Student: The target is a glyoxalase from Ornithinimicrobium, with this sequence: MVTVDCEDPHELAGFWQRAMGAETAHESEDFVVLTGEPRLAFQRVEQPSAGKNRLHLDLAGTDRTTEVARLVELGAEVVRNHDVDGFAWTVMRDPAGNEFCVADAED

The starting design is a 94-residue minibinder: QVFYEALDGGVIRYSDRPASPSGGPPAYVFVYGAESPSDEIRAAARVLKRLKASSPEERRIRRHIKARLINISEDPDASPEERARALAVYRAAN

Here is the predicted structure of the unmutated complex.
């Protein structure tokens, strides 16, 4: 299980639930767990480290441009785009400021 | 699903899941965590030496790890030394 520290675990888990097509596996006042492998969990803390190097999630879809547009509508922000040796990915931030990437799906 | 774990202060995990028919969730998720850019670079180098790119899955994992190195090489919060080392490890893996 991968745990993300955040100020509002319900709001942030709601974003990731919609982003990943997951369901809520467990929910309490200060702690939310989403279905999946690995499971993502969100724990309330007062001053979370927005963790570039503590946790990084990479998503990959069949159409990166469509997936990025969908995630922006859900509340994510685009940071920058990369295209290196025919592999493209977009660096984004979730509503809590955690960076993640959306990449092209491979064969 | 396939999981890879790098020792010595980094964790690299890969979880594969089906894409939604409605254009929803991604086809797979990479989960990665390290305590610092230096730890991440070290973990990436170790995994890239182990993975031979002999399967589609290994090629997929290598591409994502290489992308992480590029992200570090352009990260303003990483030190100039860390940025240069990330790029060096990236080039050595090609």
């Amino acid at each position: 299980m991968v745990t993300v520290d955040c100020e509002d675990p319900h709001e942030l888990a709601g974003f990731w639930q919609r982003a990943m097509g997951a369901e809520t596996a467990h929910e309490s006042e200060d702690f939310v767990v989403l279905t999946g492998e690995p499971r993502l969990a969100f724990q309330r803390v007062e001053q979370p480290s927005a963790g570039k190097n503590r946790l990084h999630l990479d998503l990959a879809g069949t159409d990166r441009t469509t997936e990025v547009a969908r995630l922006v509508e859900l509340g994510a922000e685009v940071v920058r785009n990369h295209d290196v040796d025919g592999f493209a990915w977009t660096v984004m931030r979730d509503p809590a400021g955690n960076e993640f990437c959306v990449a092209d799906a491979e064969d | 699903q396939v999981f890879y774990e790098a020792l010595d202060g980094g964790v690299i995990r890969y979880s594969d899941r089906p894409a939604s028919p409605s254009g929803g969730p991604p086809a797979y998720v990479f989960v990665y965590g390290a305590e610092s850019p230096s730890d991440e670079i070290r973990a990436a180098a170790r995994v890239l030496k182990r993975l031979k790119a002999s399967s589609p899955e290994e090629r997929r994992i290598r591409r994502h790890i290489k992308a992480r190195l590029i992200n570090i090489s352009e990260d303003p919060d990483a030190s100039p030394e860390e940025r240069a080392r990330a790029l060096a490890v990236y080039r050595a893996a090609n």

Where does it sit?

Tutor: Its third strand lies along the target strand from Arg54 to Ala60, and its second helix rests against target Phe87 and Trp89. All structures and outcomes here are computed predictions, not laboratory measurements. Each mutant is compared with the parent, the best design so far, and residues are the binder's unless marked as the target's.

Student: Take arginine 17 to tyrosine with proline 25 to arginine. Arg17 has no lasting target contact, and Pro25, in a loop, grazes target Ala19, Glu67 and Arg70.

Tutor: Predicted affinity is about the same, so the parent stays. The binder shifts, with Tyr17 brushing target Gly36 and Glu37, and Arg25 target Ala60 and Gly61. Such glancing contacts probably add little.

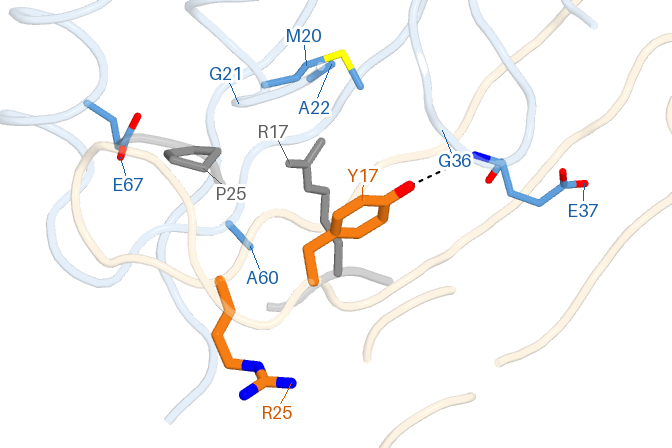
Arginine 17 to tyrosine and proline 25 to arginine, old side chains gray and new orange, with target Glu37, Ala60 and Glu67 in blue. The close-ups each come from a single predicted structure, whose polar contacts are dashed; the description keeps to bonds found in a majority of the models.

Student: What about phenylalanine 30 to leucine? Phe30, in the third strand, lies against target Asp58.

Tutor: The predicted effect is neutral, and it is not kept. Leu30 also meets target Asp58, and their backbones hydrogen-bond, so the aromatic ring seems dispensable.

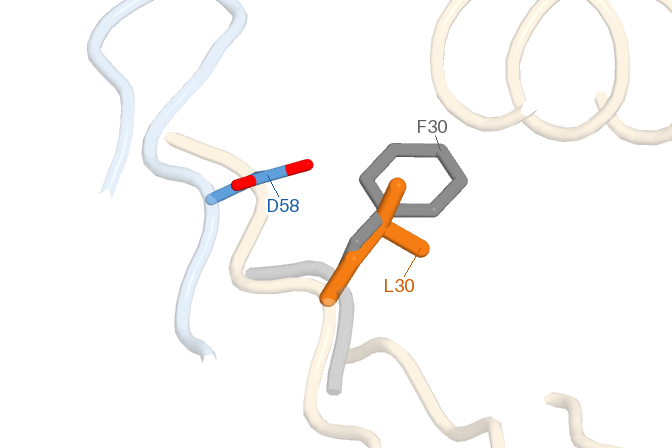
Phenylalanine 30 to leucine, beside target Asp58.

Student: And glutamate 40 to serine with arginine 59 to alanine? Both are helix residues without a regular target partner.

Tutor: Computed binding hardly changes, and the parent stands. Neither new residue engages the target, which probably explains it.

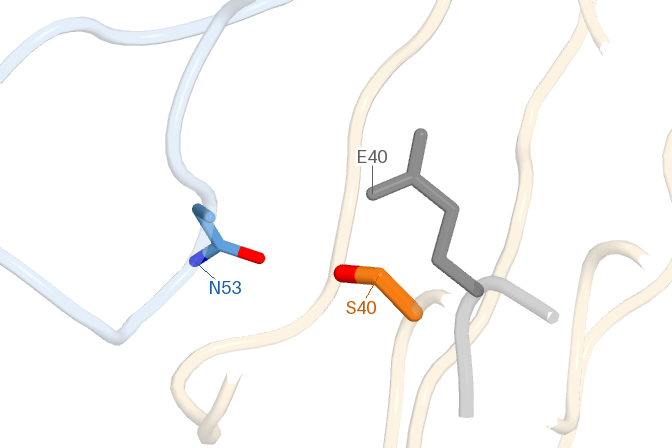
Glutamate 40 to serine, with target Asn53.

Student: Next is glycine 33 to leucine with glutamate 35 to alanine. Gly33, in the third strand, just reaches target Arg54, while Glu35, in the following loop, holds no contact.

Tutor: This mutant is predicted to strengthen binding and becomes the parent. Leu33 nestles against target Leu55, and Tyr32 now rests on target Asp58, while Ala35 stays free. Added hydrophobic contact is a plausible cause, though this pair alone cannot assign credit.

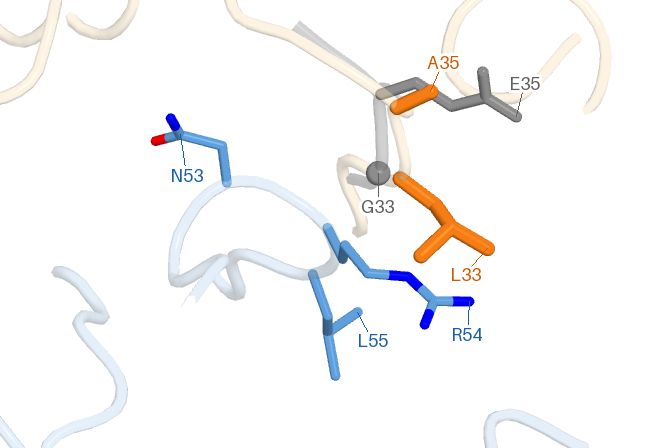
Glycine 33 to leucine and glutamate 35 to alanine, with target Asn53, Arg54 and Leu55.

Student: How about proline 26 to methionine with tyrosine 90 to valine? Loop residue Pro26 sits against target Met20 and Leu59. Tyr90, in the third helix, skims target Val84 and Asp85.

Tutor: Predicted affinity falls. Met26 only brushes target Ala60 and Gly61, Val90 loses touch, and Tyr28 loses its backbone hydrogen bond to target Ala60. Proline's rigid ring may position the strand, but either substitution could be responsible.

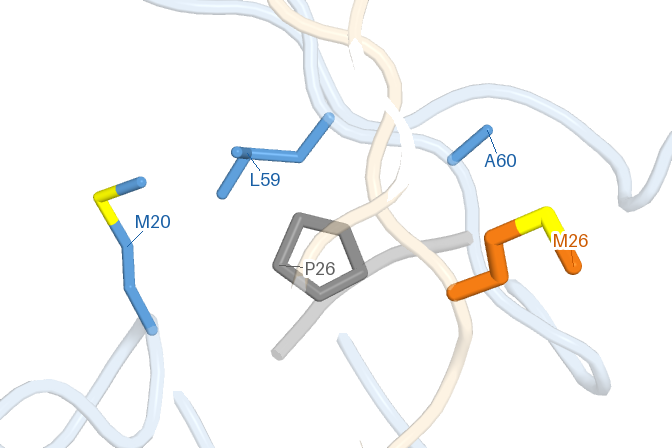
Proline 26 to methionine, with target Met20, Leu59 and Ala60.

Student: Tyrosine 32 to asparagine? Tyr32 pairs its backbone with target His56, lies over that residue and target Asp58, and hydrogen-bonds to the latter.

Tutor: That is computed to be unfavorable. Asn32 gives up those contacts and merely grazes target Arg54. It is probably too short to cover the same surface.

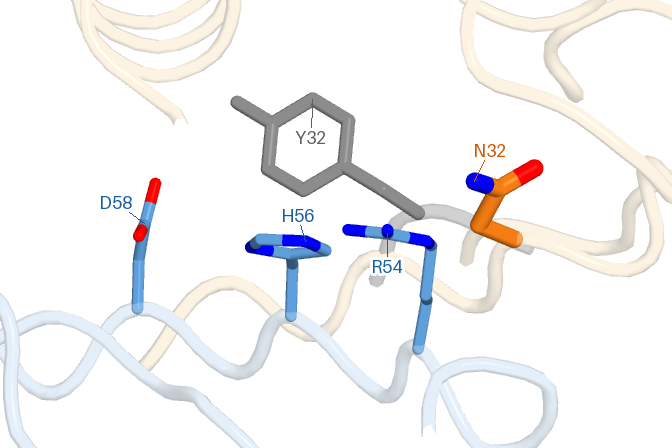
Tyrosine 32 to asparagine, with target Arg54, His56 and Asp58.

Student: Consider glycine 23 to leucine with histidine 64 to tyrosine. Gly23 is an unengaged loop residue. His64, in the second helix, hydrogen-bonds to target Asp58 and leans on target Phe87.

Tutor: The pair is predicted to destabilize the complex. Tyr64 touches both partners without the hydrogen bond, and Leu23 just reaches target Glu67. The missing bond may matter, as may the loss of glycine's flexibility.

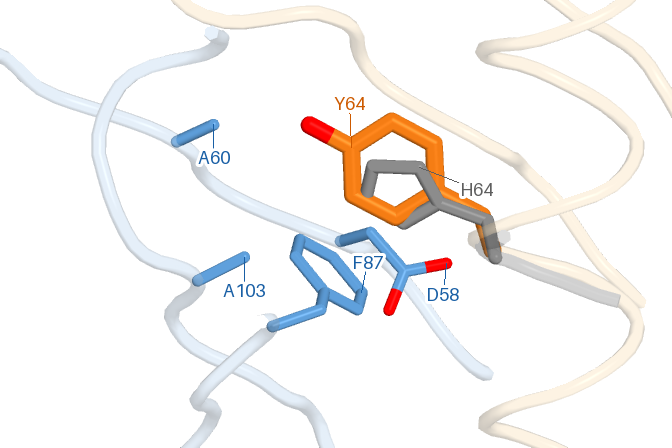
Histidine 64 to tyrosine, with target Asp58 and Phe87.

Student: What of tyrosine 14 to glutamine with tyrosine 28 to serine? Tyr14, in the second strand, has no stable target contact. Tyr28 rests on target Ala60 and Ala105 and pairs backbones with the former.

Tutor: The predicted effect is negative. Ser28 keeps the backbone bond but loses the packing, and Gln14 remains unengaged. The lost packing could explain it, but position 14 may contribute.

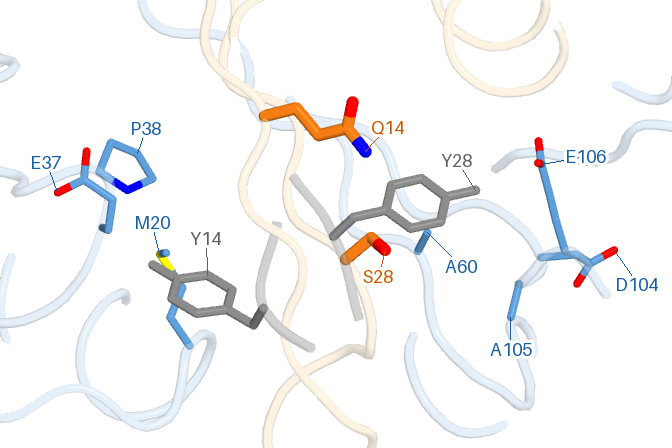
Tyrosine 28 to serine and tyrosine 14 to glutamine, with target Glu37, Ala60 and Ala105.

Student: Then tyrosine 14 to lysine alone, at that same noncontacting position?

Tutor: It is predicted to weaken binding. Lys14 makes no contact either, yet the binder shifts and Tyr32 stops packing against target Asp58. Perhaps Tyr14 supports the binder's own fold, so we cannot simply blame Ser28 in the previous mutant.

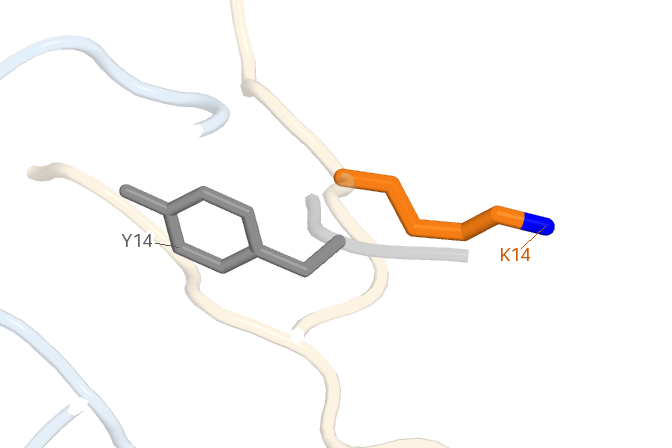
Tyrosine 14 to lysine, with the old binder laid onto the new pose and no target residue close enough to draw.

Student: Leucine 33 to alanine? Leu33 lies against target Leu55.

Tutor: Computed affinity falls. Ala33 scarcely reaches that leucine. Since Ala35 is still present, this suggests that Leu33's hydrophobic bulk contributes to the earlier gain.

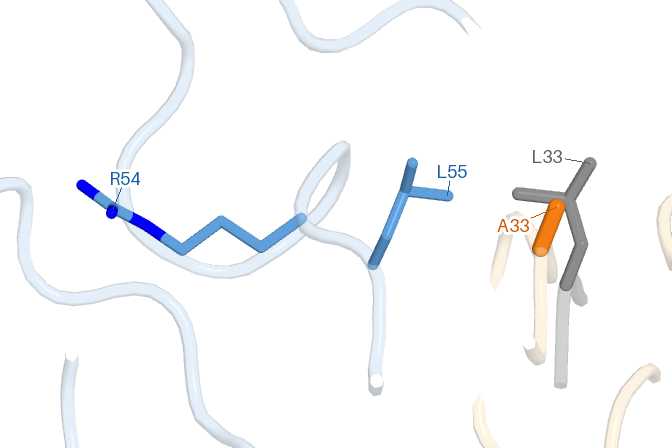
Leucine 33 to alanine, with target Arg54 and Leu55.

Student: Now tyrosine 14 to arginine with arginine 68 to lysine. Tyr14 has no target partner, while Arg68, in the second helix, touches and hydrogen-bonds to target His56.

Tutor: This mutant is computed to be unfavorable. Lys68 meets target His56 and Cys101 and forms a salt bridge with target Asp58, but the binder moves and Tyr28 loses its hold on target Ala60. Removing Tyr14 may be enough to explain the decline.

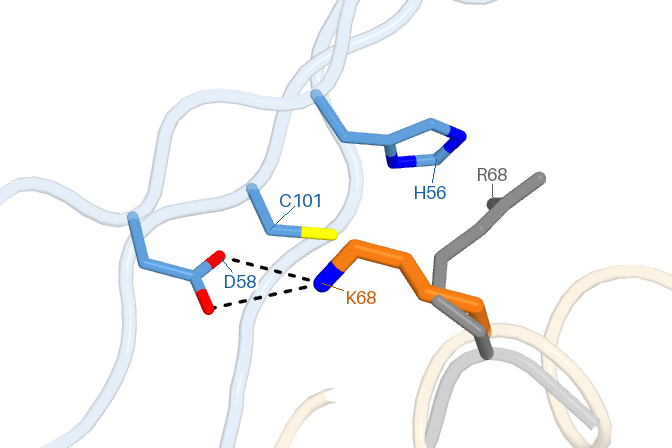
Arginine 68 to lysine, with target His56, Asp58 and Cys101.

Student: What does histidine 64 to tyrosine do alone? Again, His64 contacts target Asp58 and Phe87.

Tutor: Its predicted effect is negative. Tyr64 sits against target Phe87 and Ala103, with no hydrogen bond to target Asp58. Both Tyr64 mutants lack that bond, suggesting that the smaller histidine better suits this acidic spot.

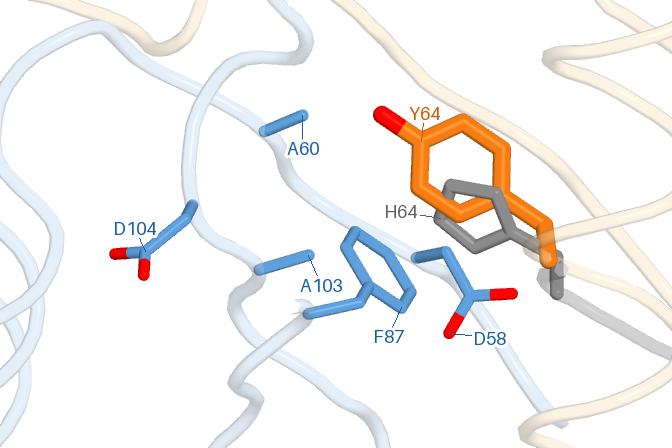
Histidine 64 to tyrosine, with target Asp58, Phe87 and Ala103.

Student: And tyrosine 14 to histidine with asparagine 71 to tryptophan? Tyr14 is off the interface. Asn71, in the second helix, rests on target Trp89 and hydrogen-bonds to it, and makes a backbone hydrogen bond with target Arg80.

Tutor: Predicted affinity falls sharply. Trp71 touches target Val79, Arg80, His82, Val91 and Glu99, but those hydrogen bonds vanish and the binder shifts. The bulky ring may displace it, with the loss of Tyr14 probably adding to the cost.

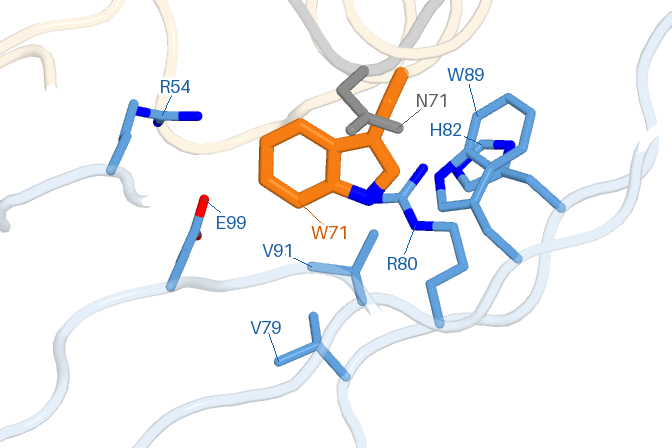
Asparagine 71 to tryptophan, with target Arg80, His82, Trp89 and Val91.

Student: Tyrosine 32 to arginine? That ring covers target His56 and Asp58.

Tutor: The substitution is predicted to destabilize the complex. Arg32 keeps the backbone pairing and forms a salt bridge with target Asp58, but loses the packing. Together with Asn32, this suggests that polarity or charge cannot replace the ring.

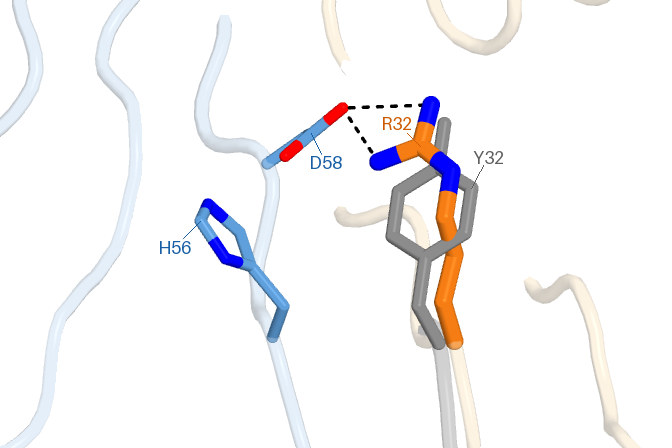
Tyrosine 32 to arginine, with target His56 and Asp58.

Student: How does arginine 63 to glutamine fare? Arg63, in the second helix, leans on target Phe87.

Tutor: It is predicted to weaken binding. Gln63 keeps that contact, so local packing does not explain the result. Arginine's charge might suit nearby target Glu106, its salt-bridge partner in the starting design.

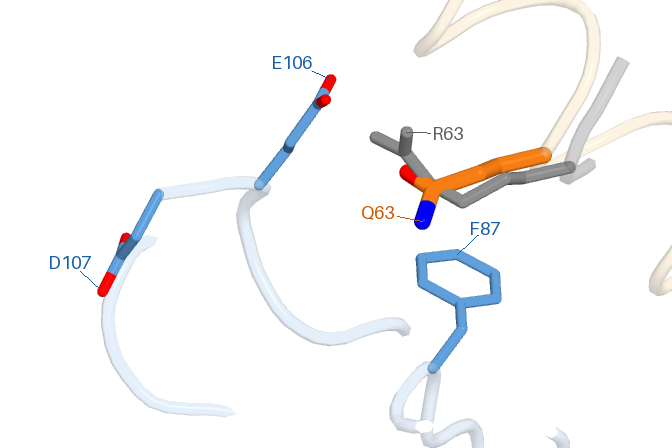
Arginine 63 to glutamine, with target Phe87, Glu106 and Asp107.

Student: What about alanine 27 to arginine? Ala27, in the third strand, pairs backbones with target Ala60.

Tutor: Predicted affinity rises, and this mutant becomes the parent. Arg27 keeps just that backbone bond. Elsewhere, Arg17 gains hydrogen bonds to the backbone of target Met20 and Glu37, and Gly24's backbone bonds to target Arg70. The benefit may be indirect, through a repositioned loop.

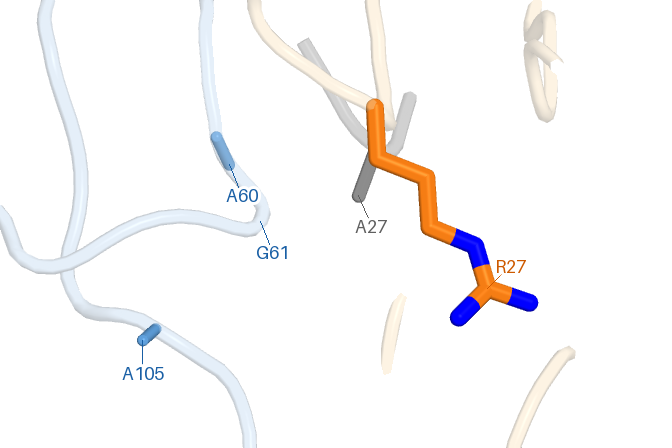
Alanine 27 to arginine, with target Ala60, Gly61 and Ala105.

Student: Which design is best overall?

Tutor: The one carrying glycine 33 to leucine, glutamate 35 to alanine and alanine 27 to arginine. It is predicted to bind far better than the starting design, with a confidently modelled interface: QVFYEALDGGVIRYSDRPASPSGGPPRYVFVYLAASPSDEIRAAARVLKRLKASSPEERRIRRHIKARLINISEDPDASPEERARALAVYRAAN

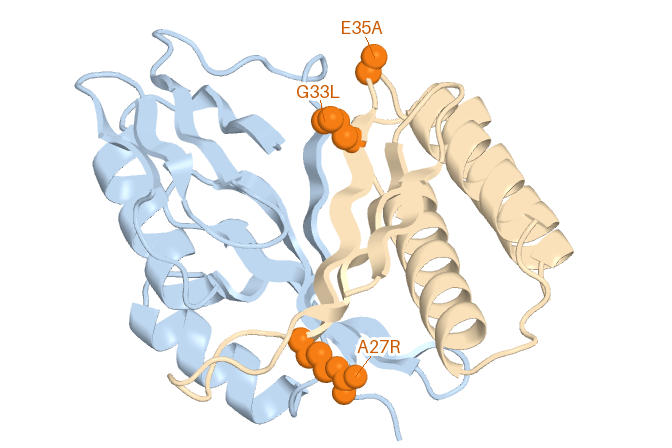
The whole final complex, target pale blue and binder pale orange, with side chains that differ from the start as orange spheres.

Student: So what does this target want from a binder?

Tutor: The predictions favor a strand that pairs its backbone with target Arg54, His56, Asp58 and Ala60. They prefer tyrosine at 32 over target His56 and Asp58, a sizeable hydrophobic side chain at 33 against target Leu55, and arginine over alanine at 27. Position 30 accepts phenylalanine or leucine.

On the helix facing target Phe87 and Trp89, they favor arginine at 63, histidine at 64 and, less certainly, a small hydrogen-bonding residue at 71. Keep Tyr14, although it makes no target contact. Keeping Pro26, Tyr28 and Arg68 is prudent, but rests only on paired substitutions. Avoid trading fitted packing or hydrogen bonds for bulk or a salt bridge, since new contacts alone do not ensure stronger predicted binding.